# Shaping a minibinder against an ester cyclase

The target, an ester cyclase from Nitrososphaera sp. (possibly one domain of it): MSSQFGPAVKRAIDAFNNPADRTGYFGLYDQNVVLHGFPAGLPPGIEGLKAFYAGLWKAFPDCRLELSNVVTQGDRVATMYTFRATHRGEFMGVPATGRRVEVTGMTILRFVGDRCVERWDVADMLSLMQQIGPK

The starting minibinder, 94 residues long: MEEIEIAGHPLKILKIEKEKTKDYKVAKITFYSIELKFEFIVKGMLYKNNGKIYFFSYFQFPEINEKIIDLIIELSEELTKKFKPLILSIIKED

The predicted pose of the binder on its target:
Amino acid sequence: MSSQFGPAVKRAIDAFNNPADRTGYFGLYDQNVVLHGFPAGLPPGIEGLKAFYAGLWKAFPDCRLELSNVVTQGDRVATMYTFRATHRGEFMGVPATGRRVEVTGMTILRFVGDRCVERWDVADMLSLMQQIGPK
Amino acid sequence: MEEIEIAGHPLKILKIEKEKTKDYKVAKITFYSIELKFEFIVKGMLYKNNGKIYFFSYFQFPEINEKIIDLIIELSEELTKKFKPLILSIIKED
């Protein structure tokens, strides 16, 4: 069950889940990380990842991430995740609603050494927008 | 049931569900993977807000295991491009 990437992933998730300073999360990634499944228009590499999460953390400042179903195959780690938060800032043109949200997704990380060089992400943004939108 | 092939994966469409509101249109397609013998779901949404149109998609599997990692990668890289036209076609059928 454990893998050579487990400690690095654990450190990254612990940093993600530290609302006082989440920036240690980016230590998981190579400077030139290739991202799949993220919004169009982001800068390439780690700067795209930083831009995305800056917006996410502003809209959902109490967010936490839980990993489940963690599987390792060669140089790849795949997992399901659950994102839990309160909608406290503008997101995708929707003003803060104060509603609690729970969003599931899947991610695959490809490593070279101890750094993630490529990530495929599939987040249930449809469910998120339904949770924060009009009913 | 109709069979289709996306990026070399033979799939059957088992069910199509649609939802439409003022702000969004959703299609949910239940597929059966003939090669891997399991069901999965592809969802797509057109979302309109303040003159901007967003497209979201999601793939839902019952679980992740070693056998489906390559399929998930292919779905996120190639099949998103191919599923978007299919989802948009379904959404536009009124």
């Amino acid at each position: 069950m454990s893998s050579q990437f487990g400690p690095a992933v654990k450190r990254a998730i612990d940093a993600f889940n530290n609302p006082a300073d989440r920036t240690g999360y980016f230590g998981l990634y190579d400077q030139n990380v290739v991202l799949h499944g993220f919004p169009a228009g982001l800068p390439p590499g780690i700067e795209g990842l930083k831009a995305f999460y800056a917006g996410l953390w502003k809209a959902f400042p109490d967010c936490r991430l839980e990993l489940s179903n963690v599987v390792t195959q060669g140089d790849r780690v795949a997992t399901m995740y659950t994102f839990r938060a309160t909608h406290r800032g503008e997101f995708m043109g929707v003003p803060a609603t104060g509603r609690r949200v729970e969003v599931t997704g899947m991610t695959i990380l490809r490593f070279v050494g101890d750094r993630c060089v490529e990530r495929w992400d599939v987040a249930d943004m449809l469910s998120l927008m339904q949770q924060i939108g009009p009913k | 049931m109709e069979e289709i092939e996306i990026a070399g994966h033979p799939l059957k469409i088992l069910k199509i569900e649609k939802e439409k509101t003022k702000d969004y249109k959703v299609a949910k397609i239940t597929f059966y993977s003939i090669e891997l013998k399991f069901e999965f779901i592809v969802k797509g949404m057109l979302y309109k807000n303040n003159g901007k149109i967003y497209f979201f998609s999601y793939f839902q599997f019952p679980e992740i295991n070693e056998k489906i990692i390559d399929l998930i990668i292919e779905l996120s890289e190639e099949l998103t491009k191919k599923f978007k036209p299919l989802i948009l076609s379904i959404i536009k059928e009124d």

The site includes a sheet bearing the target's M106, I108, W120 and V122, a helix bearing M125, L126, M129 and Q130, and nearby loops. The binder meets it with strands, loops and a helix of its own.

All structures and binding effects here are computed predictions, not laboratory measurements. Each design is compared with the parent, meaning the best design so far. Mutations always refer to binder residues.

## The binder's helix and neighbouring strands

Q: Is the interaction with the target likely to be reinforced by I73→F?

A: No, it is predicted to be undermined. In the binder's helix, I73 rests against the target's R76, I108 and W120. Phenylalanine keeps R76 and I108 but loses W120. Backbone hydrogen bonds to the target's N69 and Q73 also disappear, suggesting that the bulky ring shifts the binder.

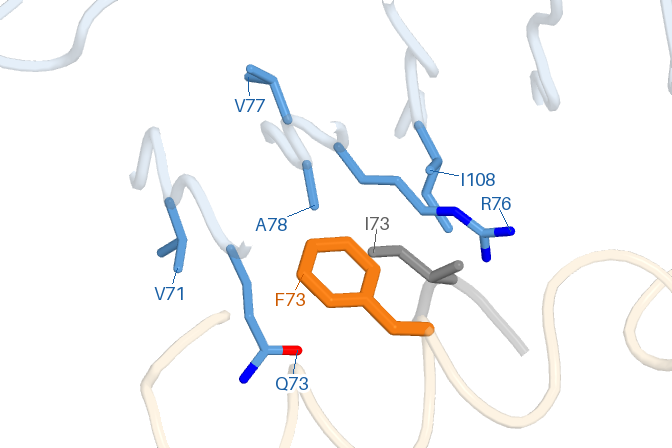
I73→F near target R76, A78 and I108, with the old binder laid onto the new pose, the old side chain gray, the new one orange and target residues blue. In every panel, a dashed line is a polar contact in that particular model; a bond that most other predictions lack is treated as absent in the text.

Q: How does the design with K43→E and F59→S bind compared with the parent?

A: It is predicted to bind far more weakly, and no reliable pose emerges. On adjacent binder strands, K43 forms a salt bridge with the target's D124, and F59 lies against its V122. Glutamate would put like charges together and serine would remove a hydrophobic ring, so either could be responsible.

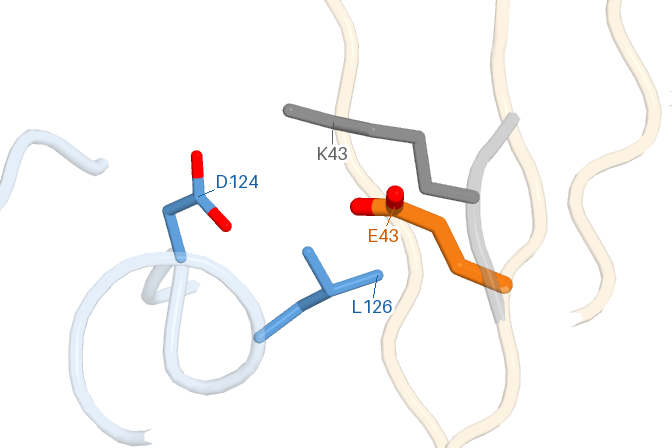
K43→E beside target D124 and L126, with the variant laid onto the parent's pose.

Q: Do M45→H and F59→Q render the binder less effective?

A: Yes, much less effective in the prediction. The strand residue M45 covers the target's L126 and Q130, whereas histidine meets M125 and L126. Glutamine at 59 only grazes the target's M106 and V122. Both mutations bring polar groups to a greasy surface, a plausible cost.

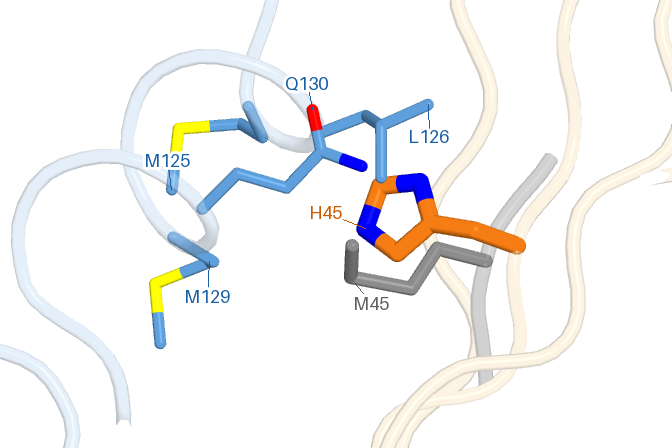
M45→H beside target M125, L126, M129 and Q130.

Q: Are V26→P and E77→M likely to strengthen the interaction?

A: No, they likely weaken it. The binder's helical E77 hydrogen-bonds to the target's W120 and touches H36, though it lies near the like-charged E118. Methionine removes that repulsion but keeps only H36. Position 26 hardly reaches the target either way, but proline may disturb its strand.

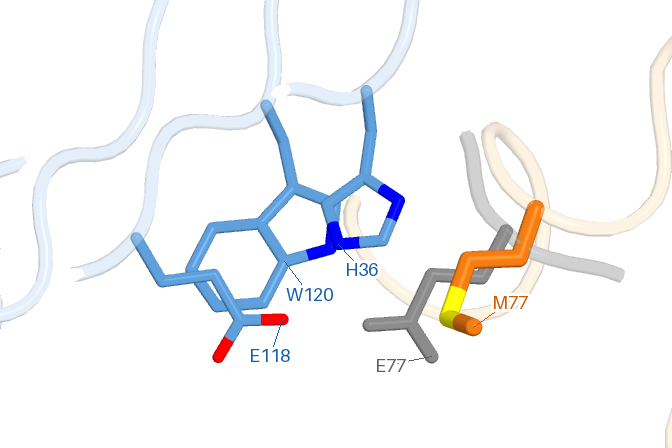
E77→M near target H36, E118 and W120.

Q: Describe how the I72→L design binds compared with the parent.

A: It is predicted to bind more tightly. From the binder's helix, I72 contacts the target's I108, while leucine reaches both I108 and M106. Branching farther from the backbone probably suits this hydrophobic patch. The binder's Y24 also gains a hydrogen bond to the target's Q130. This design becomes the parent.

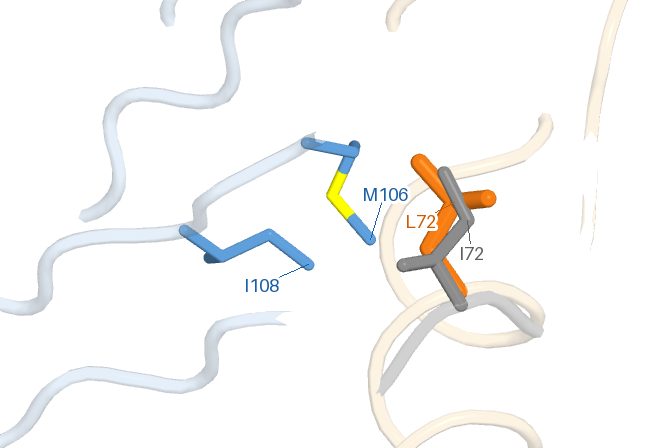
I72→L against target M106 and I108.

## Around the rim and the connecting loop

Q: Do N49→E and D70→Y make the binder less effective?

A: Yes, the predicted loss is large, with no dependable pose. The strand residue N49 only brushes the target's M92, G93 and V94, while the helical D70 forms a salt bridge with its R76. Tyrosine cannot supply that charge, but the new glutamate beside a nonpolar loop may also matter.

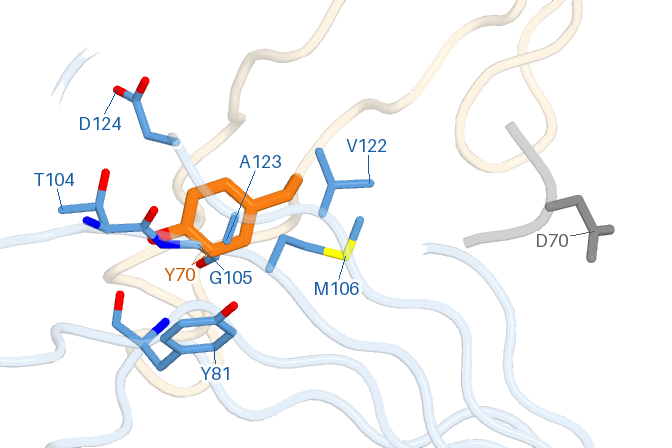
D70→Y with target T104, M106 and V122, the variant laid onto the parent's pose.

Q: Is the interaction likely to be reinforced by F61→T and I64→L?

A: No, it is likely to be badly undermined. In this binder loop, position 61 skims the target's M80 before and after. Leucine at 64 keeps T79 and M80, trading V71 for N69, A78 and M106. Farther away, the binder's F56 loses the target's M92 and M129, so reshaping the loop may unsettle distant packing.

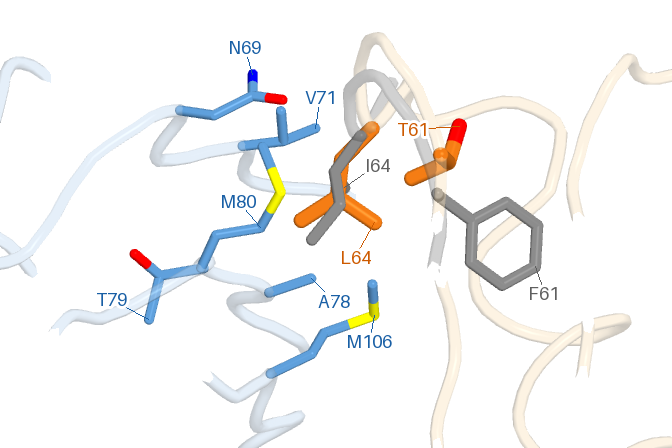
I64→L and F61→T near target V71, T79, M80 and M106.

Q: How does the design with M45→L and E77→F compare with the parent?

A: Its predicted binding is far weaker. Leucine at 45 keeps the target's L126 and exchanges Q130 for M129, and the binder's Y24 loses Q130 too. Phenylalanine at 77 finds no lasting contact, giving up the hydrogen bond to the target's W120. Both designs that replace E77 lose this bond, though each carries another mutation.

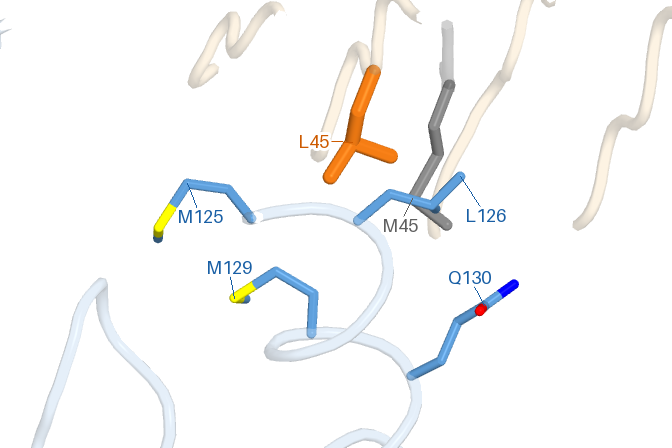
M45→L beside target M125, L126, M129 and Q130.

Q: Do K43→R and I73→V render the binder less effective?

A: Yes, it is predicted to be less effective. Arginine preserves the salt bridge to the target's D124. The shorter valine keeps the target's I108 and W120 but loses R76. Together with the phenylalanine result, this suggests that isoleucine is well sized for 73, although arginine may contribute.

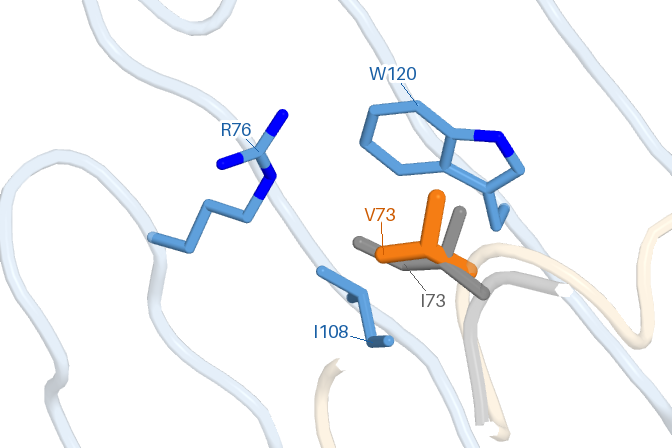
I73→V near target R76, I108 and W120.

## Facing the target's helix and sheet

Q: Is G44→A likely to reinforce the interaction?

A: No, it likely undermines it. Glycine and alanine at this strand position both make only glancing contact with the target's L126, so the contacts do not explain the loss.

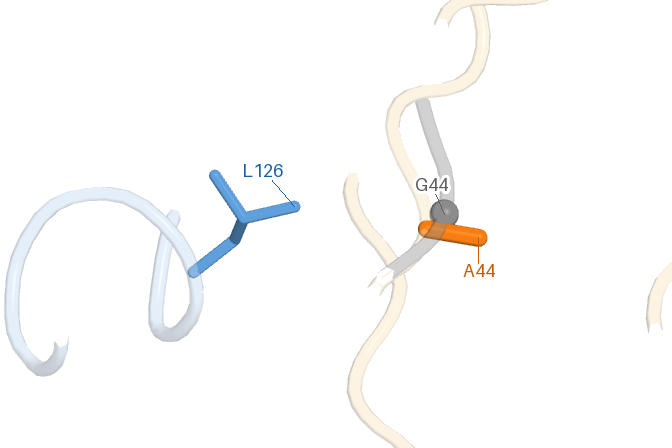
G44→A near target L126.

Q: Describe how the F56→L design binds relative to the parent.

A: It is predicted to bind about as well. The strand residue F56 nestles among the target's M92, M125, L126 and M129, and leucine keeps all but M92. An aromatic ring seems dispensable here. The parent is unchanged.

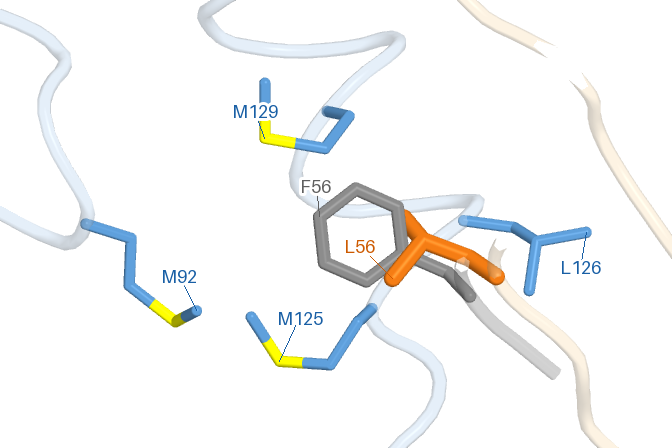
F56→L among target M92, M125, L126 and M129.

Q: Does I69→H make the binder less effective?

A: Yes, far less effective by prediction, and the binder has no trustworthy placement. In the binder's helix, I69 sits against the target's Q73 and A78. A flat, polar histidine probably fits poorly over the small, nonpolar alanine.

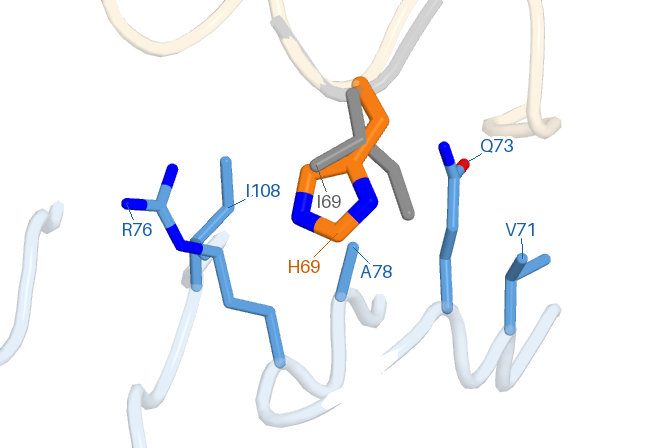
I69→H near target Q73, A78 and I108.

Q: Is the interaction likely to be reinforced by F59→Y together with I69→H?

A: No, it is likely much weakened, again without a reliable pose. The parent's F59 lies on the target's M106 and V122, where tyrosine would add a hydroxyl. Since I69→H alone produces a large loss, this says little about tyrosine.

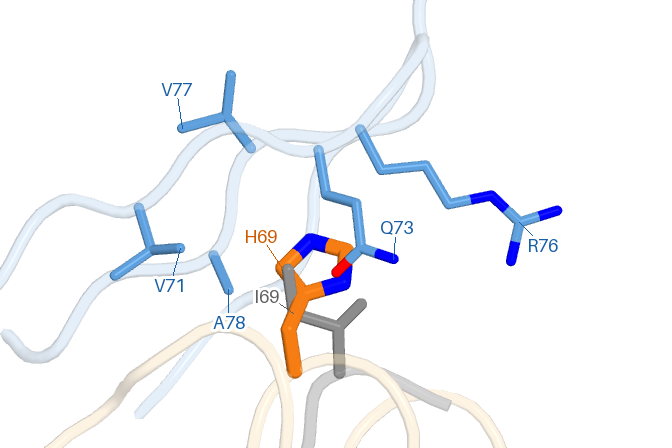
I69→H near target V71, Q73 and A78.

## Across the sheet to the target's loops

Q: How does the design with N49→Y and F59→L bind compared with the parent?

A: It is predicted to bind more tightly. Where N49 only brushes the target's loop, tyrosine settles onto G93 and V94. Leucine at 59 has a lighter hold on the target's M106 and V122 than phenylalanine, and hydrogen bonds to T104 and Q73 are lost elsewhere. The broad tyrosine ring may outweigh these losses, though neither mutation is tested alone. Both carry forward.

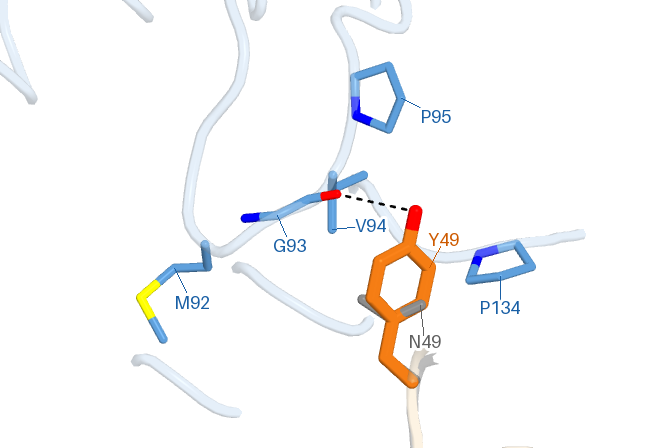
N49→Y beside target M92, G93, V94 and P134.

Q: Do F56→D and E66→K render the binder less effective?

A: Yes, the predicted drop is large, and no convincing pose remains. Aspartate would bury a charge among the target's M92, M125, L126 and M129, which is usually costly. Lysine also reverses the charge of the binder's loop residue E66, which rests on the target's V71 and Q73, so the cause may be shared.

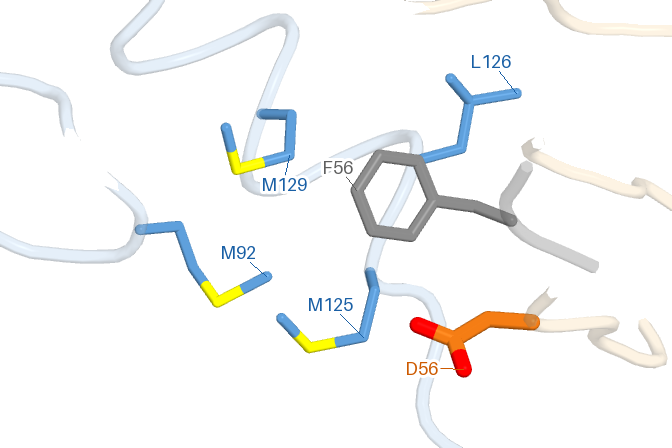
F56→D among target M92, M125, L126 and M129.

Q: Are F56→L and S76→M likely to strengthen the interaction?

A: Yes, they likely strengthen it. This time leucine keeps all of phenylalanine's target partners, including M92. In the binder's helix, S76 scarcely reaches the target's W120 and V122, while methionine packs against both and M106. Because F56→L alone is about neutral in an earlier parent, the gain probably comes from methionine filling this hydrophobic space. Both mutations are kept.

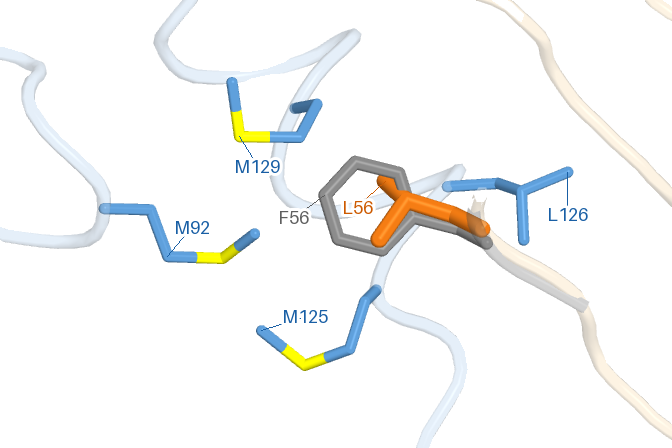
F56→L against target M92, M125, L126 and M129.

Q: Describe how the design with D23→N and L36→Y binds compared with the parent.

A: It is predicted to bind more tightly. In a binder loop, D23 touches the target's P134, whereas asparagine hydrogen-bonds to the backbone of K135. Position 36, also in a loop, has no stable target contact before or after. The new bond is a plausible cause, but an indirect effect of tyrosine remains possible. Both mutations are kept.

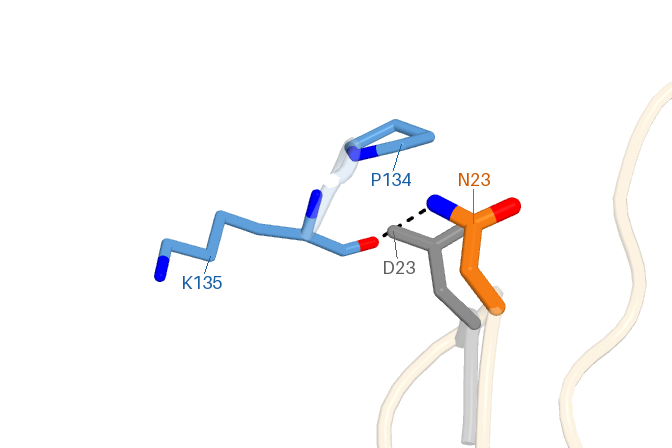
D23→N beside target P134 and K135.

## What the target wants

The best design carries D23→N, L36→Y, N49→Y, F56→L, F59→L, I72→L and S76→M. It is predicted to bind far better than the start, with a confidently modelled interface.

Its sequence: MEEIEIAGHPLKILKIEKEKTKNYKVAKITFYSIEYKFEFIVKGMLYKYNGKIYFLSYLQFPEINEKIIDLLIELMEELTKKFKPLILSIIKED

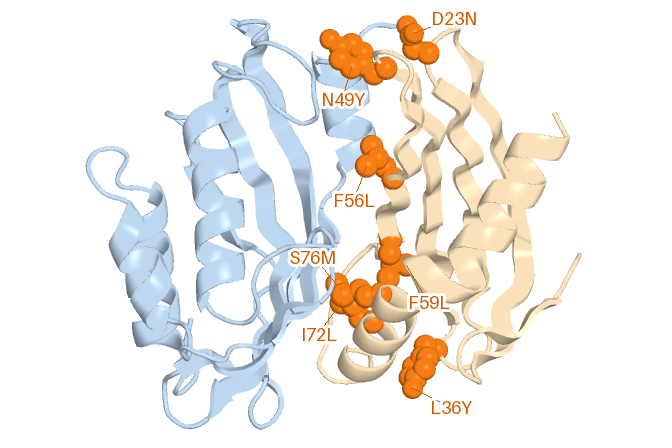
The final complex, with the target pale blue, the binder pale orange and side chains that differ from the start as orange spheres.

The predictions favor aliphatic side chains from the binder's I69, L72, I73 and M76 over the target's A78, M106, I108, W120 and V122. The binder's I64 and Y58 extend the coverage of this sheet. Against the target's helix, they favor leucine or phenylalanine at binder position 56, with M45 alongside. Tyrosine at 49 appears to suit the target's G93 and V94.

Around this core, the favored designs keep salt bridges from the binder's K43 to D124 and from its D70 to R76. The best also has hydrogen bonds from its E77 to W120 and its N23 to the backbone of K135.

The predictions argue against histidine at binder position 69, phenylalanine at 73 and alanine at 44. Less certainly, since the evidence comes from paired mutations, they discourage breaking the salt bridges, replacing E77, altering F61 and I64, or putting polar or charged side chains at 45, 56 and 59.